The starting design is a 67-residue minibinder set against a DUF2283 domain-containing protein from Bacillus, where it lays its first strand and its helix across a surface made mostly of strands.

Target sequence: MKRTISYDQTIDIGYIYLLPPGIGTIKETIELDVNECVNADIDKQGRVAGLELFAKEAEVLKHTPVYEDELSLRFTDQEVLSTYHLSGIEFQFSTPDHNGLIGITIVDPLRYNIKRKTRKKPF

Starting design: SMVIIFEIGGLTIIIIVEDGEITFIVYAPEPLNENERSKLEKVLNYIKGFLEKKLGIKLRKRVEIYV

In silico complex, binder last:
């Protein structure tokens, strides 16, 4: 799966669509308690429709994702040192203090209308 | 003059900097609710502040919203 990403280096703002553009009306925008430069646009069904990235957190969007599937988006191969959970999304950071967003994972795929795949070796 | 086109949260924002003024032209797919208006204002003020610092000038803000 390929997500739409909008990034403009002149104003240093990035946006990641988690739901196709134009599907939902944003009910509210939440700054992550742990990182004010990462904001989540919450739709009327309580899903994260998109992510707003500001300042240094937007810079990761200069790079092509190193991994992406229906559940996960990863921008670097750095080790995940901390996580944050909001509305069925796991945010993955390269520092213990929730700076340096490097990936996200949808941990509640049913909420996002994603059927969980069965792997050959599910564990 | 400077022109930037940017998408955020389903909105298209055209930013025009000219003659000491920053104009934001916003295209929205439907009318903005109160929370969406508040978020938009924060984003526009962030951009204005960022560009004022980068250009070393003060800018007057003008906003036009089209649905």
């Amino acid at each position: 799966m390929k997500r739409t990403i909008s990034y403009d280096q002149t104003i240093d703002i990035g946006y990641i669509y988690l739901l196709p553009p134009g599907i939902g009306t944003i009910k509210e925008t939440i700054e992550l308690d742990v990182n004010e430069c990462v904001n989540a646009d919450i739709d009327k069904q309580g899903r994260v429709a998109g992510l707003e990235l500001f300042a240094k957190e937007a810079e990761v969007l200069k790079h092509t994702p190193v991994y992406e599937d229906e559940l996960s988006l990863r921008f670097t191969d750095q080790e995940v040192l901390s996580t944050y959970h909001l509305s069925g999304i796991e945010f993955q950071f390269s520092t213990p203090d929730h700076n340096g967003l490097i990936g996200i994972t949808i941990v509640d795929p049913l909420r996002y209308n994603i059927k969980r795949k069965t792997r050959k070796k599910p564990f | 003059s400077m022109v930037i086109i940017f998408e955020i949260g389903g909105l298209t924002i055209i930013i025009i900097v000219e003659d000491g003024e920053i104009t934001f032209i916003v295209y929205a797919p439907e009318p903005l609710n109160e929370n969406e208006r508040s978020k938009l204002e924060k984003v526009l003020n962030y951009i204005k502040g960022f560009l004022e610092k980068k250009l070393g000038i003060k800018l007057r803000k003008r906003v036009e919203i089209y649905v």

On the binder's strand, Phe6 lies among target residues 6 to 8, Ile11 and Ile13, while Ile8 meets target Tyr15 and Glu52. Along the helix, binder Tyr46, Ile47, Phe50 and Leu51 cover a hydrophobic patch formed by target Ile11, Ile13 and Phe54. Around the beginning of that helix, the binder hydrogen-bonds to the backbone of target Ile26 and Lys27. All structures and effects on binding here are computed from a model of the interface, and none is measured.

Each design is made from, and compared with, the best one so far, which we call the working design.

## Design 1: position 6

In this binder, swapping phenylalanine 6 to tyrosine is predicted to reduce binding sharply. The phenylalanine rests against target Ser6, Tyr7, Asp8, Ile11 and Ile13, but with tyrosine the model finds no reliable placement for the binder. The only addition is a hydroxyl, which may lack room or a hydrogen-bonding partner here. Phenylalanine stays.

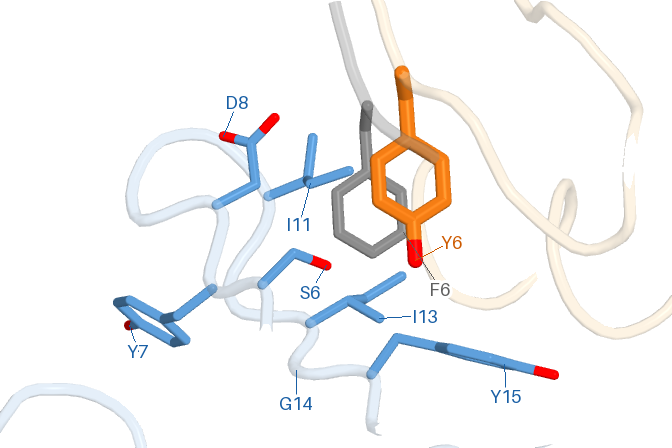
Binder phenylalanine 6 (old side chain, gray) to tyrosine (new, orange), with target residues including Asp8, Ile11 and Ile13 in blue. Each close-up shows one of several predicted models, with close polar atoms joined by dashes; a bond that most other predictions lack is treated as absent in the text.

## Design 2: positions 4 and 46

Swapping isoleucine 4 to phenylalanine and tyrosine 46 to phenylalanine is expected to render the binder far less potent. Binder Ile4 touches target Thr10, while binder Tyr46 lies on target Ile13 and Phe54 and bonds to the Ala55 backbone. The variant gives no trustworthy complex, so we cannot separate the added bulk from the missing hydroxyl. Neither swap is kept.

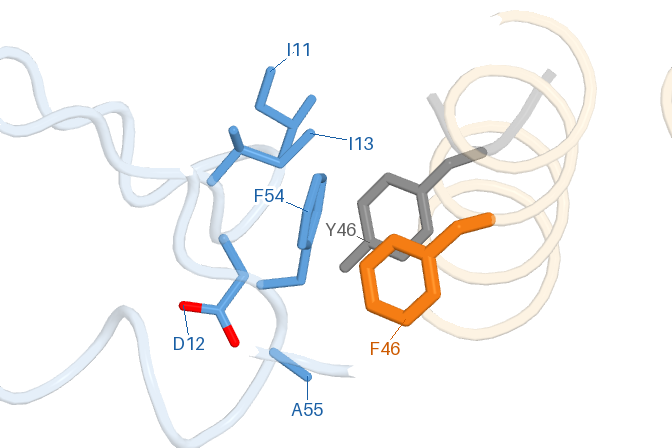
Binder tyrosine 46 to phenylalanine, beside target Ile13, Phe54 and Ala55.

## Design 3: positions 10 and 39

According to the structural model, swapping glycine 10 to aspartate and lysine 39 to histidine increases binding. Binder Asp10 rests on target Ile26 and bonds to the backbone of Thr25 and Ile26, while the backbone bond to target Tyr17 passes from binder position 10 to Gly9. Binder His39 keeps the lysine's contact with target Thr29 and adds a hydrogen bond to Glu52.

These gains apparently outweigh the bonds to the target backbone lost by binder Asn33, Asn35 and Glu36, though neither swap can be credited alone. Both enter the working design.

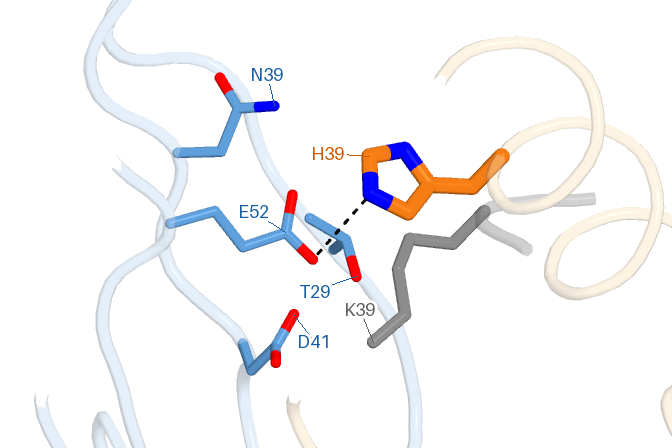
Binder lysine 39 to histidine, with target Thr29, Asn39, Asp41 and Glu52.

## Design 4: position 9

Here, swapping glycine 9 to phenylalanine greatly reduces predicted binding. The backbone bond to target Tyr17 survives, and the ring reaches target Tyr15 and Ile26. However, binder Asp10 no longer rests on that isoleucine, and binder Glu30 loses a salt bridge to target Lys44. The loop may need a backbone shape that glycine adopts more easily, and the glycine is retained.

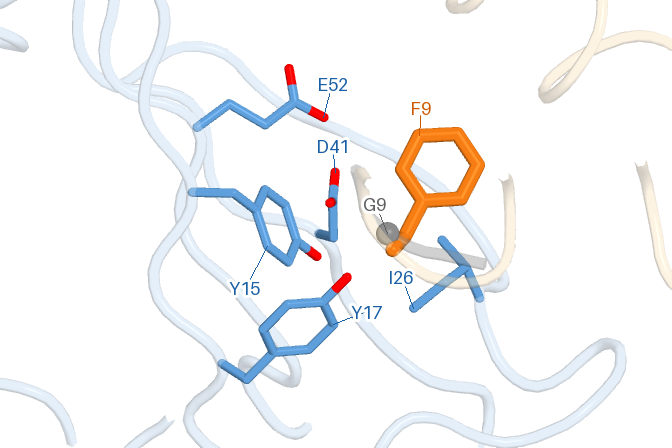
Binder glycine 9 to phenylalanine, near target Tyr15, Tyr17 and Ile26.

## Design 5: position 36

Swapping glutamate 36 to lysine renders the binder far more potent in the prediction. The glutamate only grazes target Ile26 and Lys27, whereas lysine lies along both and bonds to the Ile26 backbone. Its amine can donate to a backbone carbonyl, which a carboxylate cannot, and this plausibly secures the region. Binder Asp10, Pro29 and Glu30 also gain contacts with target Thr25, although binder Phe6 loses some packing. Lys36 joins the working design.

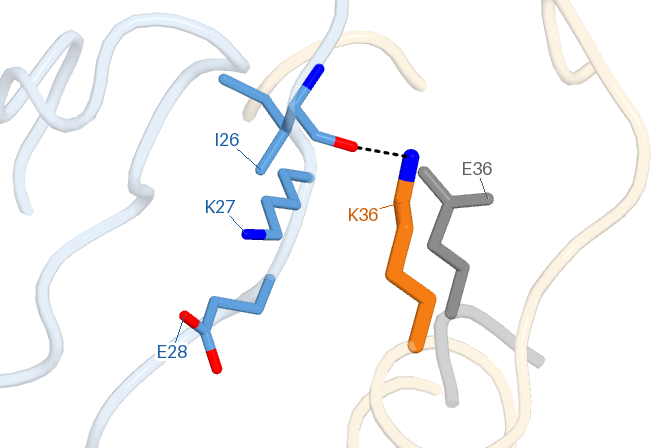
Binder glutamate 36 to lysine, alongside target Ile26, Lys27 and Glu28.

## Design 6: positions 8 and 30

In the model, swapping isoleucine 8 to valine and glutamate 30 to arginine decreases binding steeply. Binder Ile8 sits against target Tyr15 and Glu52, and binder Glu30 pairs with target Lys44 and bonds to Thr25. The variant cannot be placed with confidence. Valine's shorter reach or repulsion between arginine and the target lysine could each contribute, and both swaps are dropped.

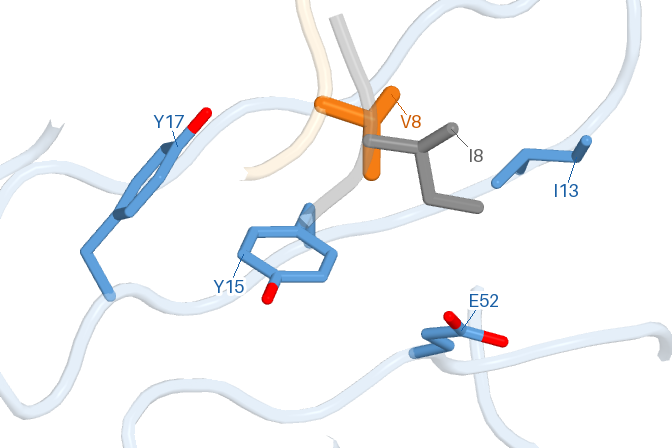
Binder isoleucine 8 to valine, laid onto the earlier design's pose near target Tyr15, Tyr17 and Glu52.

## Design 7: positions 10 and 35

In this binder, swapping aspartate 10 to phenylalanine and asparagine 35 to isoleucine cuts predicted binding severely. Binder Phe10 spreads over target Pro21, Gly22, Ile23, Ile26 and Ala49 but loses the aspartate's bond to the Ile26 backbone. Binder Asn35 touches target Glu28 and bonds to the Thr29 backbone, whereas isoleucine finds no lasting partner. Extra hydrophobic contact seems a poor trade for these hydrogen bonds, and the working design stands.

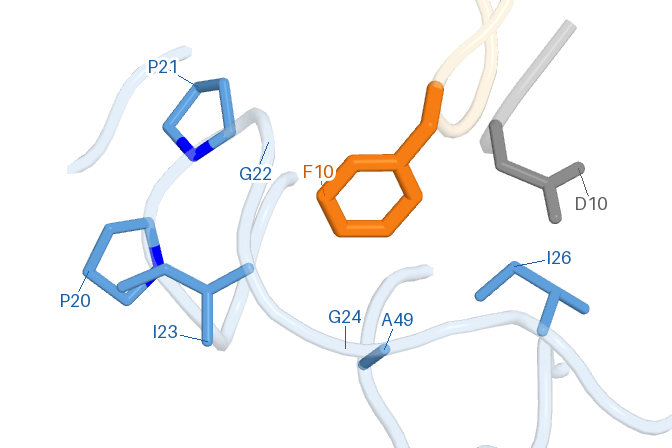
Binder aspartate 10 to phenylalanine, with target Pro21, Gly22, Ile23, Ile26 and Ala49.

## Design 8: position 43

Swapping valine 43 to methionine is predicted to make the binder less potent. Valine touches target Phe54, and methionine reaches target Ile13 as well. The added contact does not explain the decline, though a longer side chain may crowd the helix where it meets the target. Valine stays.

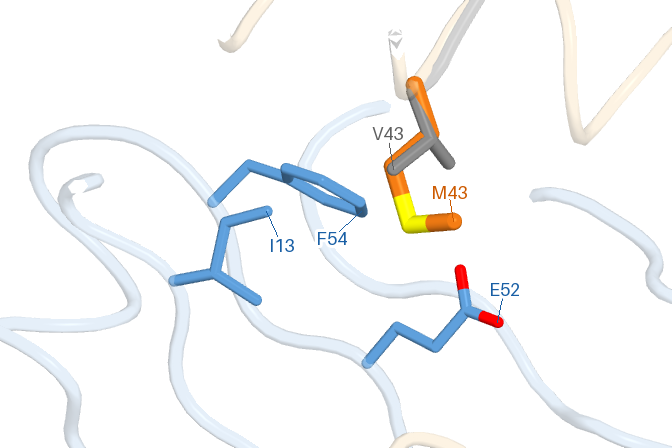
Binder valine 43 to methionine, facing target Ile13, Glu52 and Phe54.

## Design 9: positions 36 and 51

According to the model, swapping lysine 36 to glutamate and leucine 51 to phenylalanine greatly decreases binding. Binder position 36 loses its bond to target Ile26 and again only skims the surface, while binder Asp10 and Pro29 come away from target Thr25. At binder position 51, contact shifts from target Thr10 to Ile11. Undoing the swap of design 5 probably accounts for much of the loss, leaving the phenylalanine's share unknown. Neither is kept.

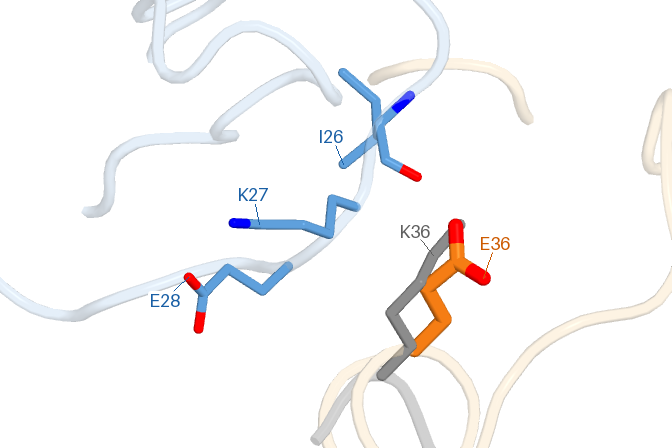
Binder lysine 36 to glutamate, next to target Ile26, Lys27 and Glu28.

## Design 10: position 43

Here, swapping valine 43 to phenylalanine strongly reduces computed binding. Like methionine, the ring adds target Ile13 to the valine's contact with Phe54, but now binder Asp10, Pro29 and Glu30 lose contacts with target Thr25. Both larger residues fare worse than valine, suggesting a tight space where bulk disturbs the binder's seating. The working design keeps valine.

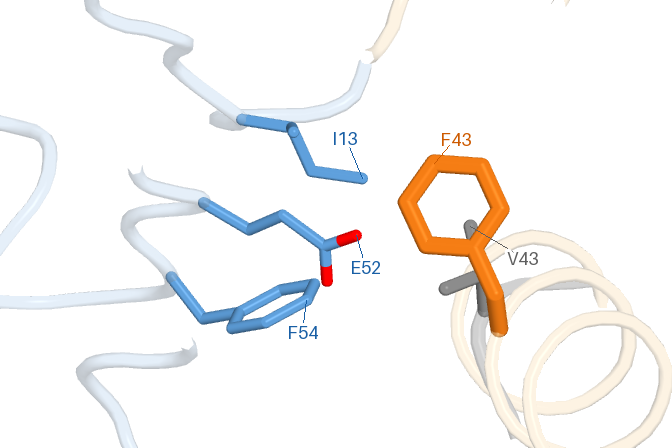
Binder valine 43 to phenylalanine, facing target Ile13, Glu52 and Phe54.

## Design 11: position 7

Swapping glutamate 7 to proline is expected to render the binder more potent. Neither residue makes much contact: glutamate brushes target Tyr17, and proline brushes Ser6 and Tyr15 too. Next door, however, binder Phe6 regains its packing against target Ser6, Tyr7 and Gly14. Proline restricts the backbone and may hold the strand in a shape that seats this ring. Pro7 is carried forward.

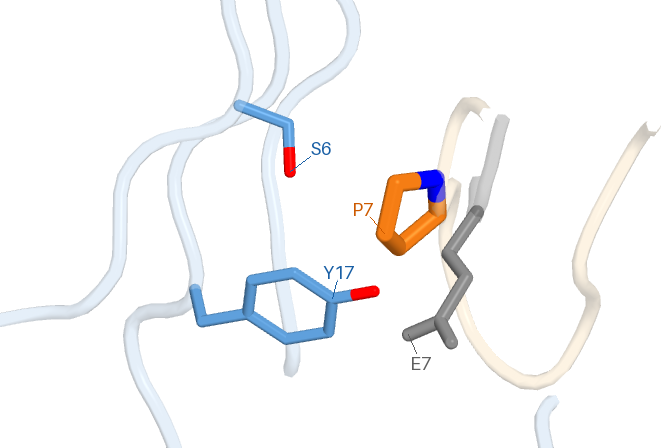
Binder glutamate 7 to proline, near target Ser6 and Tyr17.

## Design 12: positions 10 and 46

The model indicates that swapping aspartate 10 to valine and tyrosine 46 to leucine decreases binding. Valine hardly reaches target Ile26 and cannot make the aspartate's side-chain hydrogen bond. Leucine keeps only target Phe54, giving up the tyrosine's packing against Asp12 and Ile13 and its bonds to Asp12 and Ala55. Either loss could matter, and neither swap is retained.

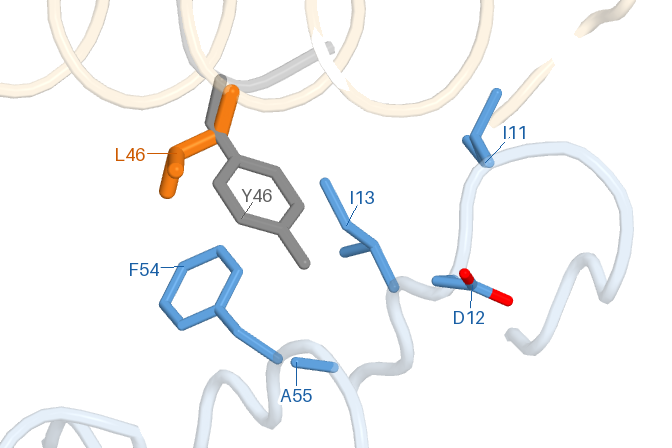
Binder tyrosine 46 to leucine, with target Asp12, Ile13, Phe54 and Ala55.

## Design 13: positions 6 and 8

In this binder, swapping phenylalanine 6 to leucine and isoleucine 8 to leucine does not appreciably alter predicted binding. Binder Leu6 covers less than the ring but still meets target Ile11 and Ile13, and binder Leu8 keeps target Glu52 while losing Tyr15. Binder Ile4 and Leu51 gain contact with target Ile11, perhaps compensating. Covering the two target isoleucines may matter more than aromaticity. The working design is unchanged.

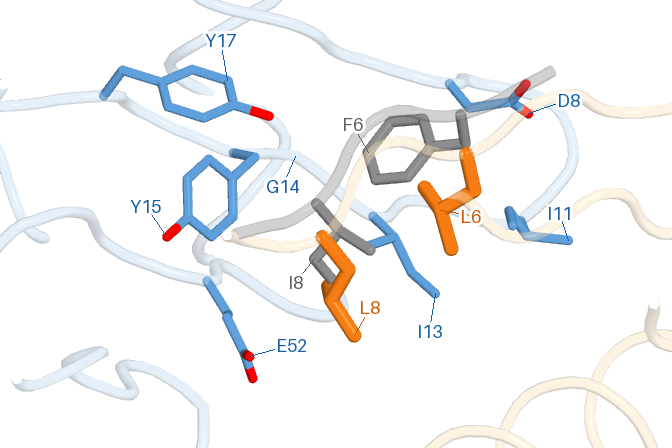
Binder phenylalanine 6 to leucine and isoleucine 8 to leucine, with target Ile11, Ile13, Tyr15 and Glu52.

## Design 14: positions 15 and 46

Swapping isoleucine 15 to glutamate and tyrosine 46 to glutamine leaves the binder far less potent in the model. Binder Ile15, on the second strand, touches target Ile11, and binder Tyr46 covers target Asp12, Ile13 and Phe54. No dependable complex emerges for the variant, but putting polar groups against this largely hydrophobic patch probably costs them their water with little in return. Both swaps are discarded.

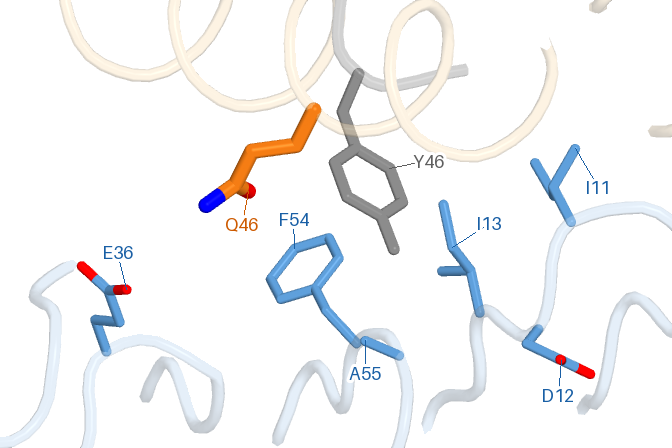
Binder tyrosine 46 to glutamine, with target Asp12, Ile13, Phe54 and Ala55.

## Design 15: position 47

According to the structural model, swapping isoleucine 47 to methionine leaves binding essentially unaffected. Both side chains lie on target Ile11 and Ile13, so this site seems to accept either hydrophobic shape. Binder Ile8 gains a backbone bond to target Tyr17 without evident benefit, and the working design keeps Ile47.

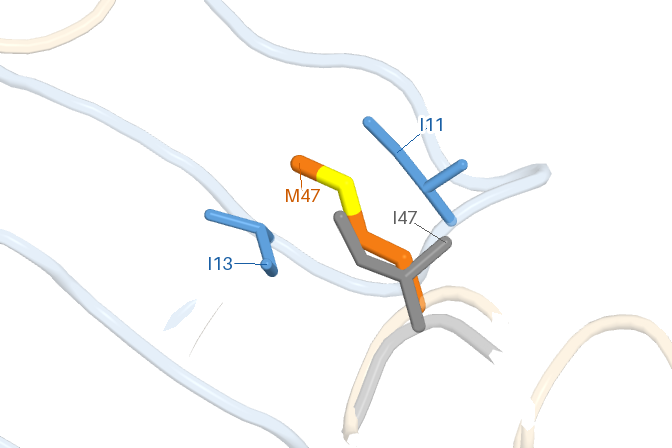
Binder isoleucine 47 to methionine, against target Ile11 and Ile13.

## Design 16: position 36

Here, swapping lysine 36 to arginine makes no real difference to predicted binding. Arginine reproduces the lysine's packing along target Ile26 and Lys27 and its bond to the Ile26 backbone. That fits a site suited to a long side chain ending in a positively charged hydrogen-bond donor. Lysine stays.

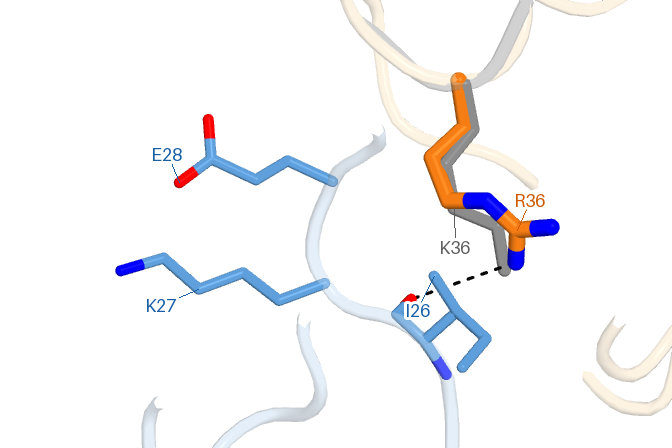
Binder lysine 36 to arginine, alongside target Ile26, Lys27 and Glu28.

## Design 17: positions 6 and 36

Swapping phenylalanine 6 to histidine and lysine 36 to arginine is predicted to render the binder less potent. Arginine keeps the lysine's contacts and is neutral alone in design 16, so suspicion falls on the histidine. It bonds to target Asp8 and still touches Ile11, but loses the rest of the phenylalanine's footprint, including Ile13, which leucine retains. A polar bond apparently cannot replace that hydrophobic cover, and the pair is dropped.

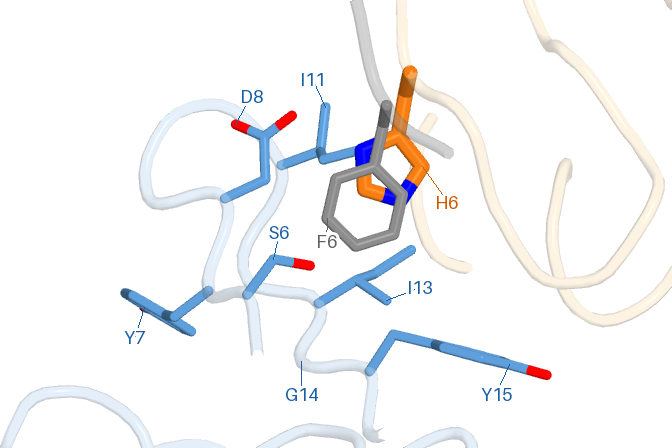
Binder phenylalanine 6 to histidine, with target residues including Asp8, Ile11 and Ile13.

## Design 18: positions 46 and 50

In the model, swapping tyrosine 46 to phenylalanine and phenylalanine 50 to valine increases binding. Binder Phe46 gives up the tyrosine's hydrogen bonds but lies against target Asp12, Ile13, Phe54 and Ala55. Binder Val50 keeps target Ile11 and Asp12 while releasing Thr10, and binder Lys54 now bonds to the backbone of target Gln9 and Thr10.

The smaller pair may let the helix settle against this target loop, though their contributions cannot be separated. The hydroxyl is dispensable in this setting, which hints that the swap at position 4 is the trouble in design 2. Phe46 and Val50 enter the working design.

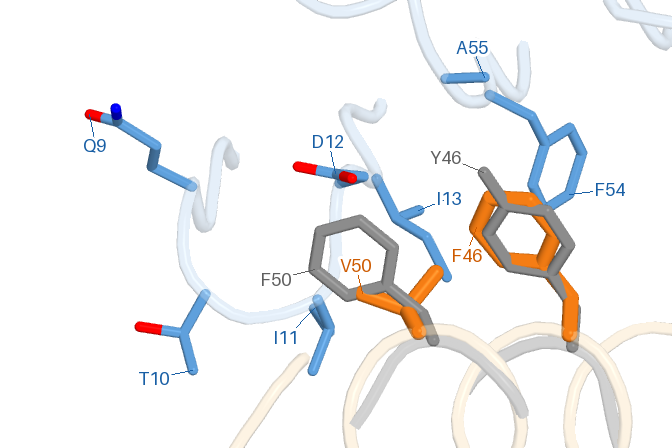
Binder tyrosine 46 to phenylalanine and phenylalanine 50 to valine, with target Gln9 through Ile13, Phe54 and Ala55.

## Design 19: position 9

In this binder, swapping glycine 9 to lysine reduces predicted binding. Lysine keeps the backbone bond to target Tyr17, bonds to Thr29 and forms salt bridges with Asp41 and Glu52. Yet binder Asp10 loses its bond to target Ile26, and binder Phe6 comes off target Gly14 and Tyr15. As with phenylalanine here, a side chain seems to gain its contacts at its neighbours' expense. Glycine stays.

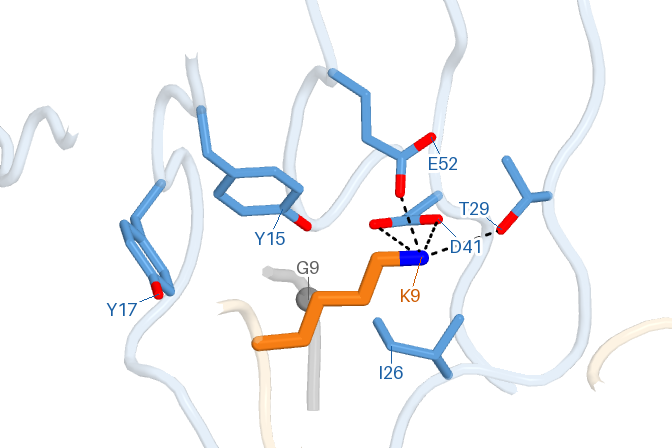
Binder glycine 9 to lysine, near target Tyr17, Thr29, Asp41 and Glu52.

## The resulting binder

The best design overall is design 18, with a confidently modelled interface and far better predicted binding than the start. It carries glycine 10 to aspartate, lysine 39 to histidine, glutamate 36 to lysine, glutamate 7 to proline, tyrosine 46 to phenylalanine and phenylalanine 50 to valine.

Final sequence: SMVIIFPIGDLTIIIIVEDGEITFIVYAPEPLNENKRSHLEKVLNFIKGVLEKKLGIKLRKRVEIYV

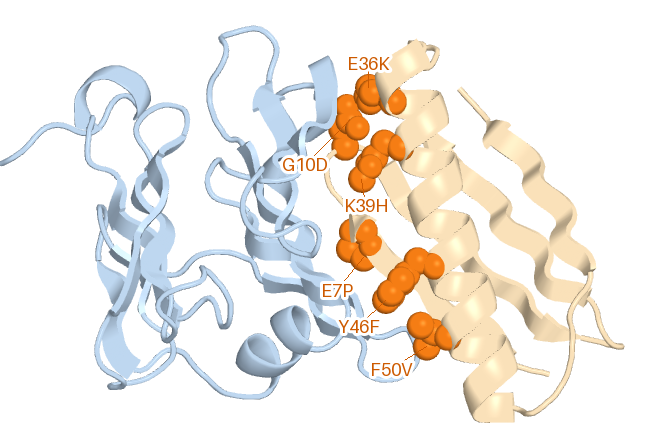
The whole final complex, with the target pale blue, the binder pale orange and the side chains that differ from the start as orange spheres.

## What this target wants

The predictions favor closely fitted hydrophobic cover over target Ile11, Ile13 and Phe54. On the binder, that means phenylalanine at 6 and isoleucine at 8 (or leucine at both), isoleucine at 15, a compact valine at 43, and isoleucine or methionine at 47. Position 46 does best with an aromatic ring, especially phenylalanine paired with valine at 50.

Along target Thr25 to Thr29, they favor hydrogen bonds to the backbone. The clearest preference is for lysine or arginine at binder position 36. Binder Asp10 and Asn35 also bond to this stretch, while His39 and Glu30 engage target Glu52 and Lys44, although these four binder positions are only tested in paired swaps. Proline at binder position 7 and glycine at 9 appear to help through backbone shape.

On the binder, the predictions argue against polar groups at 6, extra bulk at 43, glutamate at 36 and large side chains at 9, even when the new residue makes more contacts of its own.